# Reading a minibinder interface on RuvC

The target is the crossover junction endodeoxyribonuclease RuvC from Candidatus Kinetoplastibacterium: MRVIGIDPGLRRTGFGIIDQNGQSVRYITSGTIIVPTNIPLAERLKVIFDNLNQVIEETNPLVAAMEIIFMNTNPATTLLLGQARGAALCAIANNDIKVYEYTALQIKKAVVGTGRAAKNQVQMMVQRLLSLNGLPSPDSADALSCALCHSNINQFRKITNNSQYKDINDKDKTIKNGRLI

The starting design is a 64-residue minibinder: MKILIMLLSDDYSYLAKRNGGRYYFKKHNSNIVLEYNEKTDEITIMSYEDFLDEIDDDDDDDDI

Co-folded model of the target and the binder:
Amino acid sequence: MRVIGIDPGLRRTGFGIIDQNGQSVRYITSGTIIVPTNIPLAERLKVIFDNLNQVIEETNPLVAAMEIIFMNTNPATTLLLGQARGAALCAIANNDIKVYEYTALQIKKAVVGTGRAAKNQVQMMVQRLLSLNGLPSPDSADALSCALCHSNINQFRKITNNSQYKDINDKDKTIKNGRLI
Amino acid sequence: MKILIMLLSDDYSYLAKRNGGRYYFKKHNSNIVLEYNEKTDEITIMSYEDFLDEIDDDDDDDDI
Repeated sequence: MRVIGIDPGLRRTGFGIIDQNGQSVRYITSGTIIVPTNIPLAERLKVIFDNLNQVIEETNPLVAAMEIIFMNTNPATTLLLGQARGAALCAIANNDIKVYEYTALQIKKAVVGTGRAAKNQVQMMVQRLLSLNGLPSPDSADALSCALCHSNINQFRKITNNSQYKDINDKDKTIKNGRLI
Repeated sequence: MKILIMLLSDDYSYLAKRNGGRYYFKKHNSNIVLEYNEKTDEITIMSYEDFLDEIDDDDDDDDI
């Protein structure tokens, strides 16, 4: 199952794509959309939409993952982030992809093992978890973290659902290492 | 190099290579430039104008 993580921003929008296969994850690609700051807002939103749409079309993810933000806590910054987020959500919907949203706490716990993590700790753990050749940029790392969070939670849900129903025809399901984190 | 294979199957033309293993491609009939970073496998998507501005800042016409 291919997952795209998205970290929206009006200056820089991050994306990261992984494949989840059972308990393993594999890096596909990641990067940043540079959004011009000297053009009208509508055109900036269109840059986000058009380029995310292109990334989605070329990588063909099944689902998307994003961070939940509280739109009411920091009015000016939250409003601007909400606009970039809206453009990203439109690109996802334009491709009929389901979006899953996670709190910053959920994402950091899934990637680093704690809800309080420095930005470089997130980058280092993303590099380790995906066996990346170099330290990912902050934008790539934040986007990949969303995708990794989804994969972690989705893997946990799949295991608990199988425990509920007991798959009588599938004996390939084993819990390697005996842990669900 | 998986990204380079993908770019060759689309309407992209190679533009340049710069220090640090960075490769640049322009999408045909578009204002989009892709930067591929060989060291990190990351893609940066920018406008052609932003690409030109970045080259001017780094190169300042001293190499060509």

The site combines a target strand around S30 to I34, a helix bearing N51, Q54, V55 and E58, and a loop containing P136 and S137. The binder's fourth strand pairs with that target strand, while its first helix lies against target T29 and E58.

All structures and outcomes here are computed, and none has been confirmed by experiment. Each candidate mutates the working design, meaning the best binder so far, and is compared with it.

## 1. K27H/E42L

K27H/E42L, placed in the working design, shifts predicted binding very unfavorably. Binder K27 originally hydrogen-bonds to target Q54, and binder E42 to target S137 and S140. The candidate has no reliable pose, so its contacts are unknown. Leucine's side chain cannot hydrogen-bond and histidine has less reach than lysine, so either could be responsible.

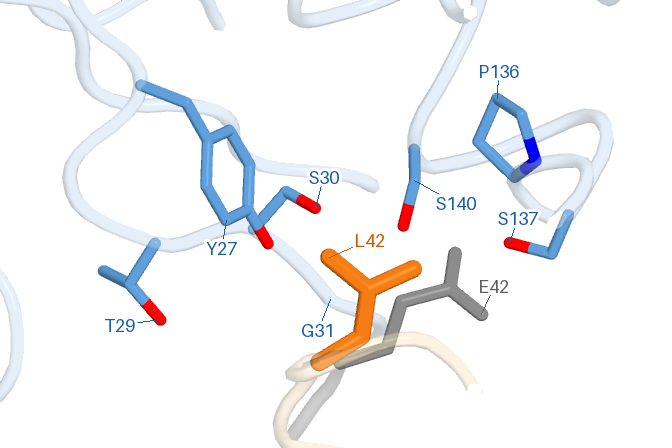
E42L overlaid on the earlier pose near target S30, P136, S137 and S140, with the old side chain gray, the new one orange and target residues blue. These views use one predicted model apiece and draw its polar contacts as dashes; only those that persist from model to model count as bonds in the text.

## 2. K2L

With K2L, the modelled association seems to improve. In the binder's first helix, lysine only grazes target I28, whereas leucine rests against target T59. A nonpolar side chain plausibly suits threonine's methyl group better. K2L enters the working design.

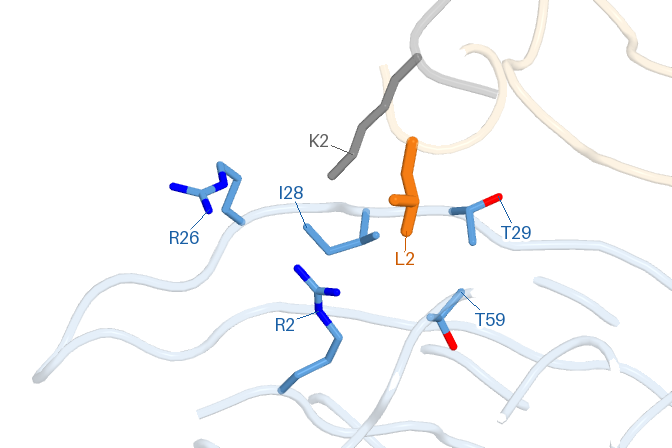
K2L with target R2, I28, T29 and T59.

## 3. L34W/T44V

The predicted binding outlook for L34W/T44V is positive. On the binder's third strand, L34 has no lasting target contact, but the larger tryptophan reaches target Q54 and V55. Binder position 44 keeps touching target I34, with a methyl replacing a hydroxyl. Both changes plausibly bury more nonpolar surface, though their shares cannot be separated. Nearby contacts shift too, with binder E42 gaining a hydrogen bond to target S30 and losing one to S137. Both mutations are kept.

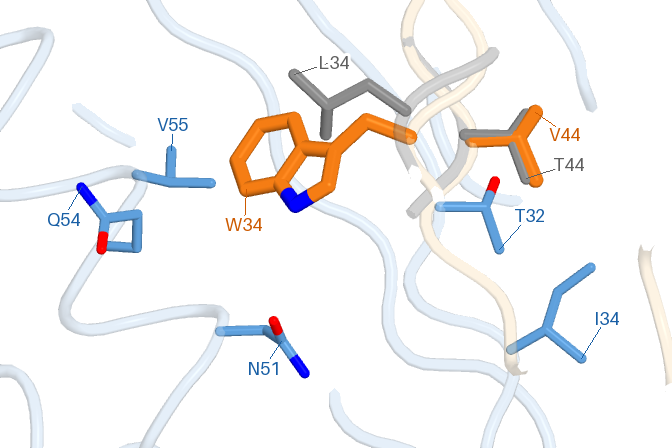
L34W/T44V with target T32, I34, N51, Q54 and V55.

## 4. W34N/T40L

Against the working design, W34N/T40L is predicted to bind far more weakly. No trustworthy pose emerges. Binder W34 had covered target Q54 and V55, while loop residue T40 only brushed target Y27 and G134. Losing the broad ring is the likelier cause, but T40L is not tested alone.

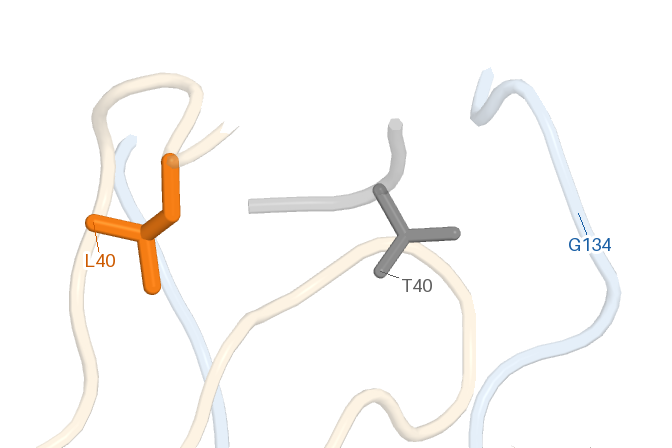
T40L overlaid on the earlier pose beside target G134.

## 5. K39D/D50E

The computed binding call for K39D/D50E is essentially no change. Binder position 39 goes from skimming target N133 to forming a backbone hydrogen bond with it, and the longer E50 settles against target I34. Added contacts evidently need not improve a prediction. Neither mutation is kept.

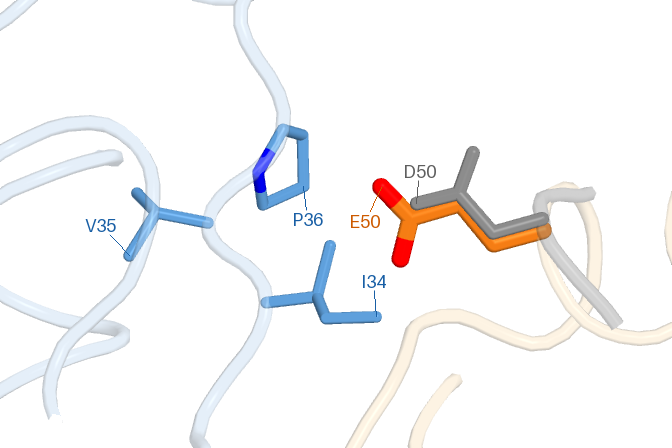
D50E with target I34, V35 and P36.

## 6. I45Y

If I45Y is made, binding is expected to be much poorer. Binder I45 pairs its backbone with target T32 and I34 and tucks its side chain against I33 and N51. With tyrosine, the binder cannot be placed with confidence. The ring is probably too bulky for this space and may disrupt the strand pairing.

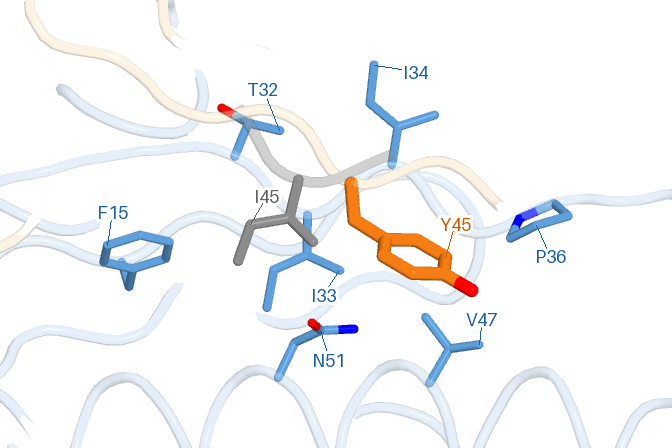
I45Y with target F15, T32, I33, I34 and N51.

## 7. I32E/E42L

Introducing I32E/E42L shifts predicted binding sharply for the worse, again leaving no dependable pose. Binder I32 had lightly touched target N51, and binder E42 had hydrogen-bonded to target S30 and S140. Both candidates carrying E42L fare badly, which suggests those bonds matter, although a new charge at position 32 could also hurt.

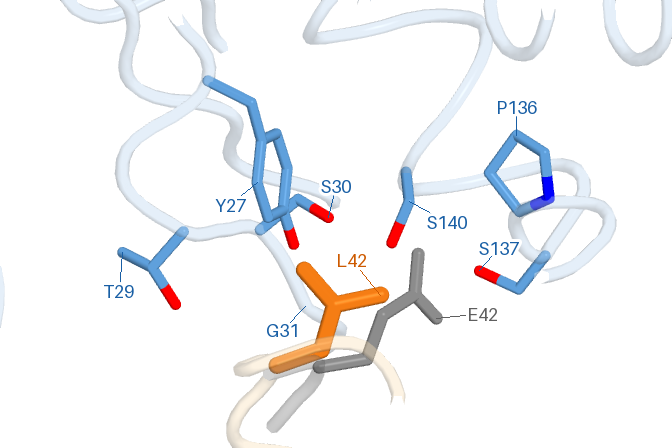
E42L overlaid on the earlier pose near target S30, P136, S137 and S140.

## 8. I32V/K39I

With I32V/K39I, the predicted association appears to strengthen. Before and after, binder position 32 only grazes target N51, and position 39 only grazes target N133. The contacts do not explain the gain or show which mutation supplies it. Both join the working design.

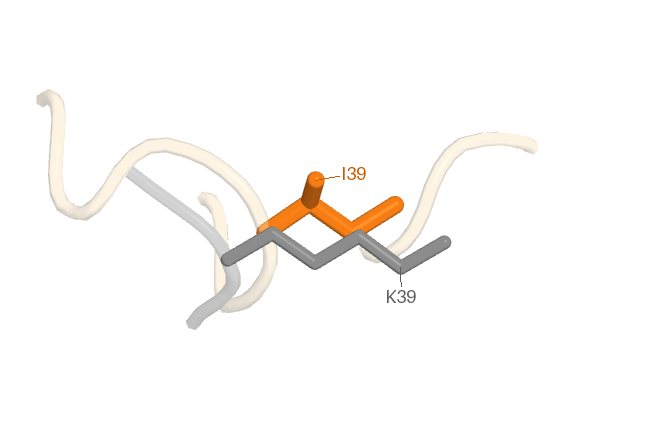
K39I, with no target residue close enough to draw.

## 9. I39M/V44Y

For I39M/V44Y, the modelled binding outlook is negative. Binder position 39 remains marginal to target N133. Tyrosine at binder position 44 retains valine's contact with target I34 and adds T32. A compact, branched residue may suit this paired strand better, but the methionine could also contribute. The working design stays.

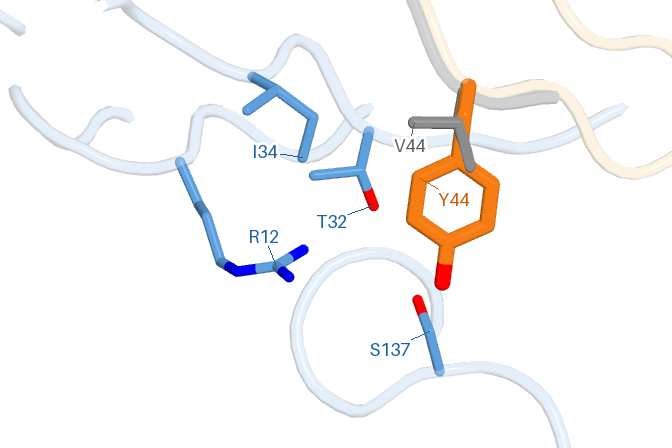
V44Y with target R12, T32, I34 and S137.

## 10. I3P/Y12S

Compared with the working design, I3P/Y12S is computed to bind more weakly. Binder I3 loses its contact with target E58, and binder position 12 its faint touch on Q54. Binder K27 trades its hydrogen bond to Q54 for a salt bridge with E58, but binder D11 now lies near that same negative charge. Lost packing and repulsion may outweigh the new bridge.

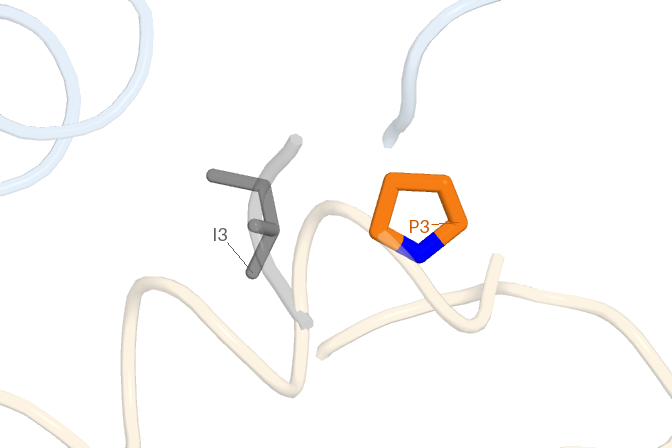
I3P, with the old binder overlaid on the new pose and no target residue close enough to draw.

## 11. E35L

The predicted binding call for E35L is a large loss. Neither side chain at this position on the binder's third strand holds a target contact. Yet binder I3 and M6 lose their contacts with the target helix at Q54 and E58. The effect seems indirect, perhaps through the positioning of the binder's first helix.

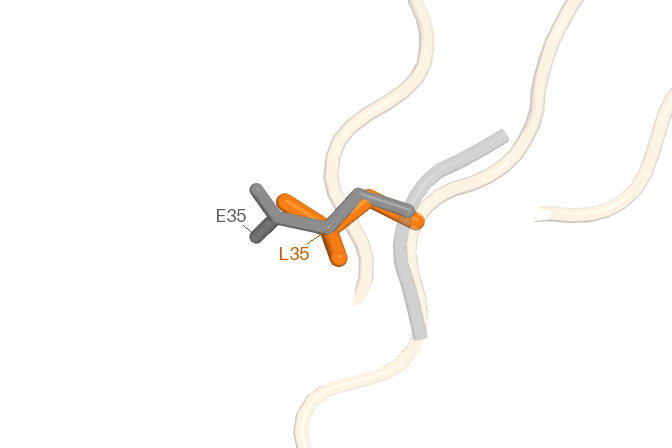
E35L, with no target residue close enough to draw.

## 12. I43Q

With I43Q made, modelled binding is likely to be poorer. Binder position 43 keeps its backbone bonds to target S30 and T32, but exchanges contact with target F15 for a hydrogen bond to T29. Binder W34 also slips off target V55. The polar bond apparently does not make up for isoleucine's fit against the aromatic ring.

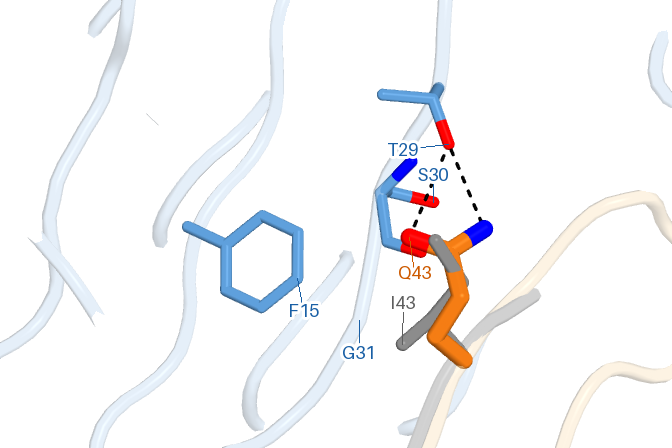
I43Q with target F15, T29, S30 and G31.

## 13. M6H/I43L

M6H/I43L moves predicted binding in an unfavorable direction. Binder M6 had lain across target Q54 and E58, while histidine engages only E58, adding a hydrogen bond. Binder L43 preserves the backbone pairing and the contact with target F15, yet binder W34 again leaves target V55. Isoleucine's exact shape may matter, though M6H confounds the comparison.

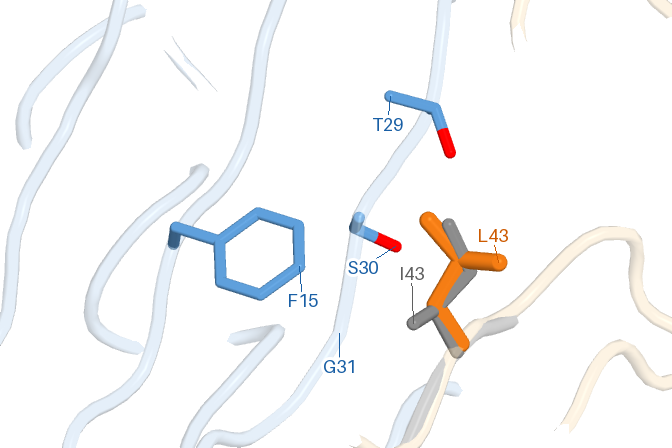
I43L with target F15, T29, S30 and G31.

## 14. L2S/M6N

With L2S/M6N, the modelled association seems to deteriorate greatly. Binder L2, by now only skimming target R2, E58 and T59, becomes a serine with no lasting contact. Binder N6 hydrogen-bonds to target E58 but lacks methionine's contact with Q54. As with histidine, polar bonds here appear a poor substitute for nonpolar coverage, although neither mutation is isolated.

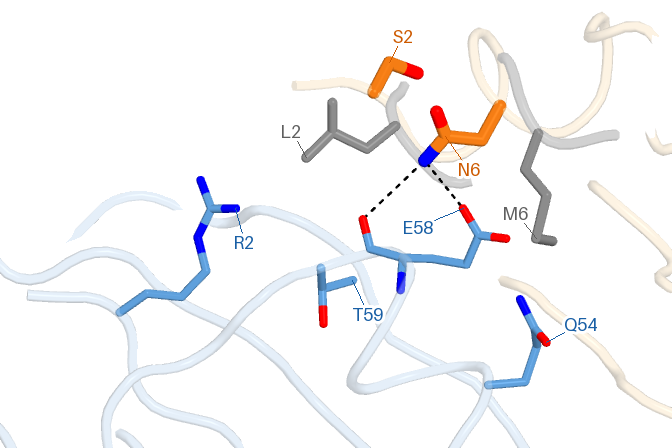
L2S/M6N with target R2, Q54, E58 and T59.

## 15. I3L/Y12S

Set beside the working design, I3L/Y12S is predicted to be much weaker. Binder L3 misses target E58, binder S12 misses Q54, and binder M6 and K27 rearrange as in candidate 10, giving up a contact and a hydrogen bond with Q54. Leucine suits helices, so proline's backbone constraints cannot explain both results. Losing I3, losing Y12, or both may be the cause.

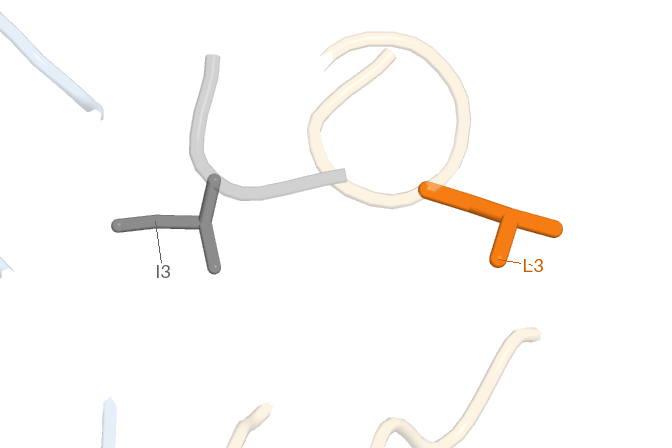
I3L, with the old binder overlaid on the new pose and no target residue close enough to draw.

## What this target wants

The best design is candidate 8, which carries K2L, I32V, L34W, K39I and T44V. It has a confidently modelled interface and is predicted to bind far better than the start.

Its sequence is: MLILIMLLSDDYSYLAKRNGGRYYFKKHNSNVVWEYNEITDEIVIMSYEDFLDEIDDDDDDDDI

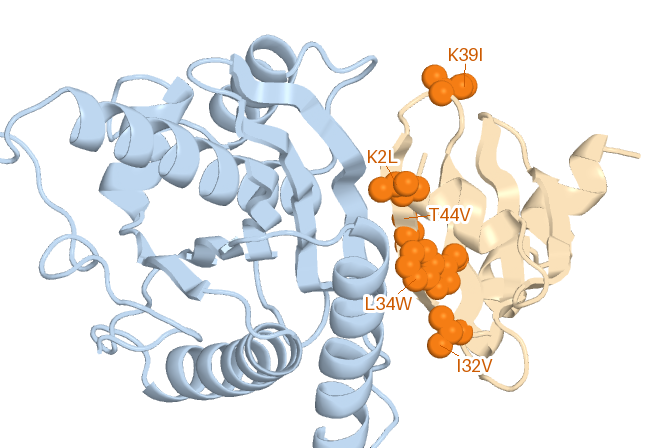
The final complex, with the target pale blue, the binder pale orange and side chains that differ from the start as orange spheres.

The predictions favor a binder strand paired with target S30, T32 and I34 and lined with compact, branched side chains: I43 against target F15, V44 against target I34, and I45 against target I33 and N51. Binder E42 supplies a polar anchor to target S30, S137 and S140.

Along the target helix, they favor broad nonpolar coverage from binder W34 over Q54 and V55, with binder I3 and M6 against E58, binder L2 nearby, and binder K27 hydrogen-bonding to Q54. Several of these preferences rest on paired mutations and remain tentative.

The predictions argue against tyrosine at binder position 45 and glutamine at 43 and, less certainly, against leucine at 42 or polar replacements at 6 and 34. Binder E35 is also best preserved, even though it makes no steady contact with the target.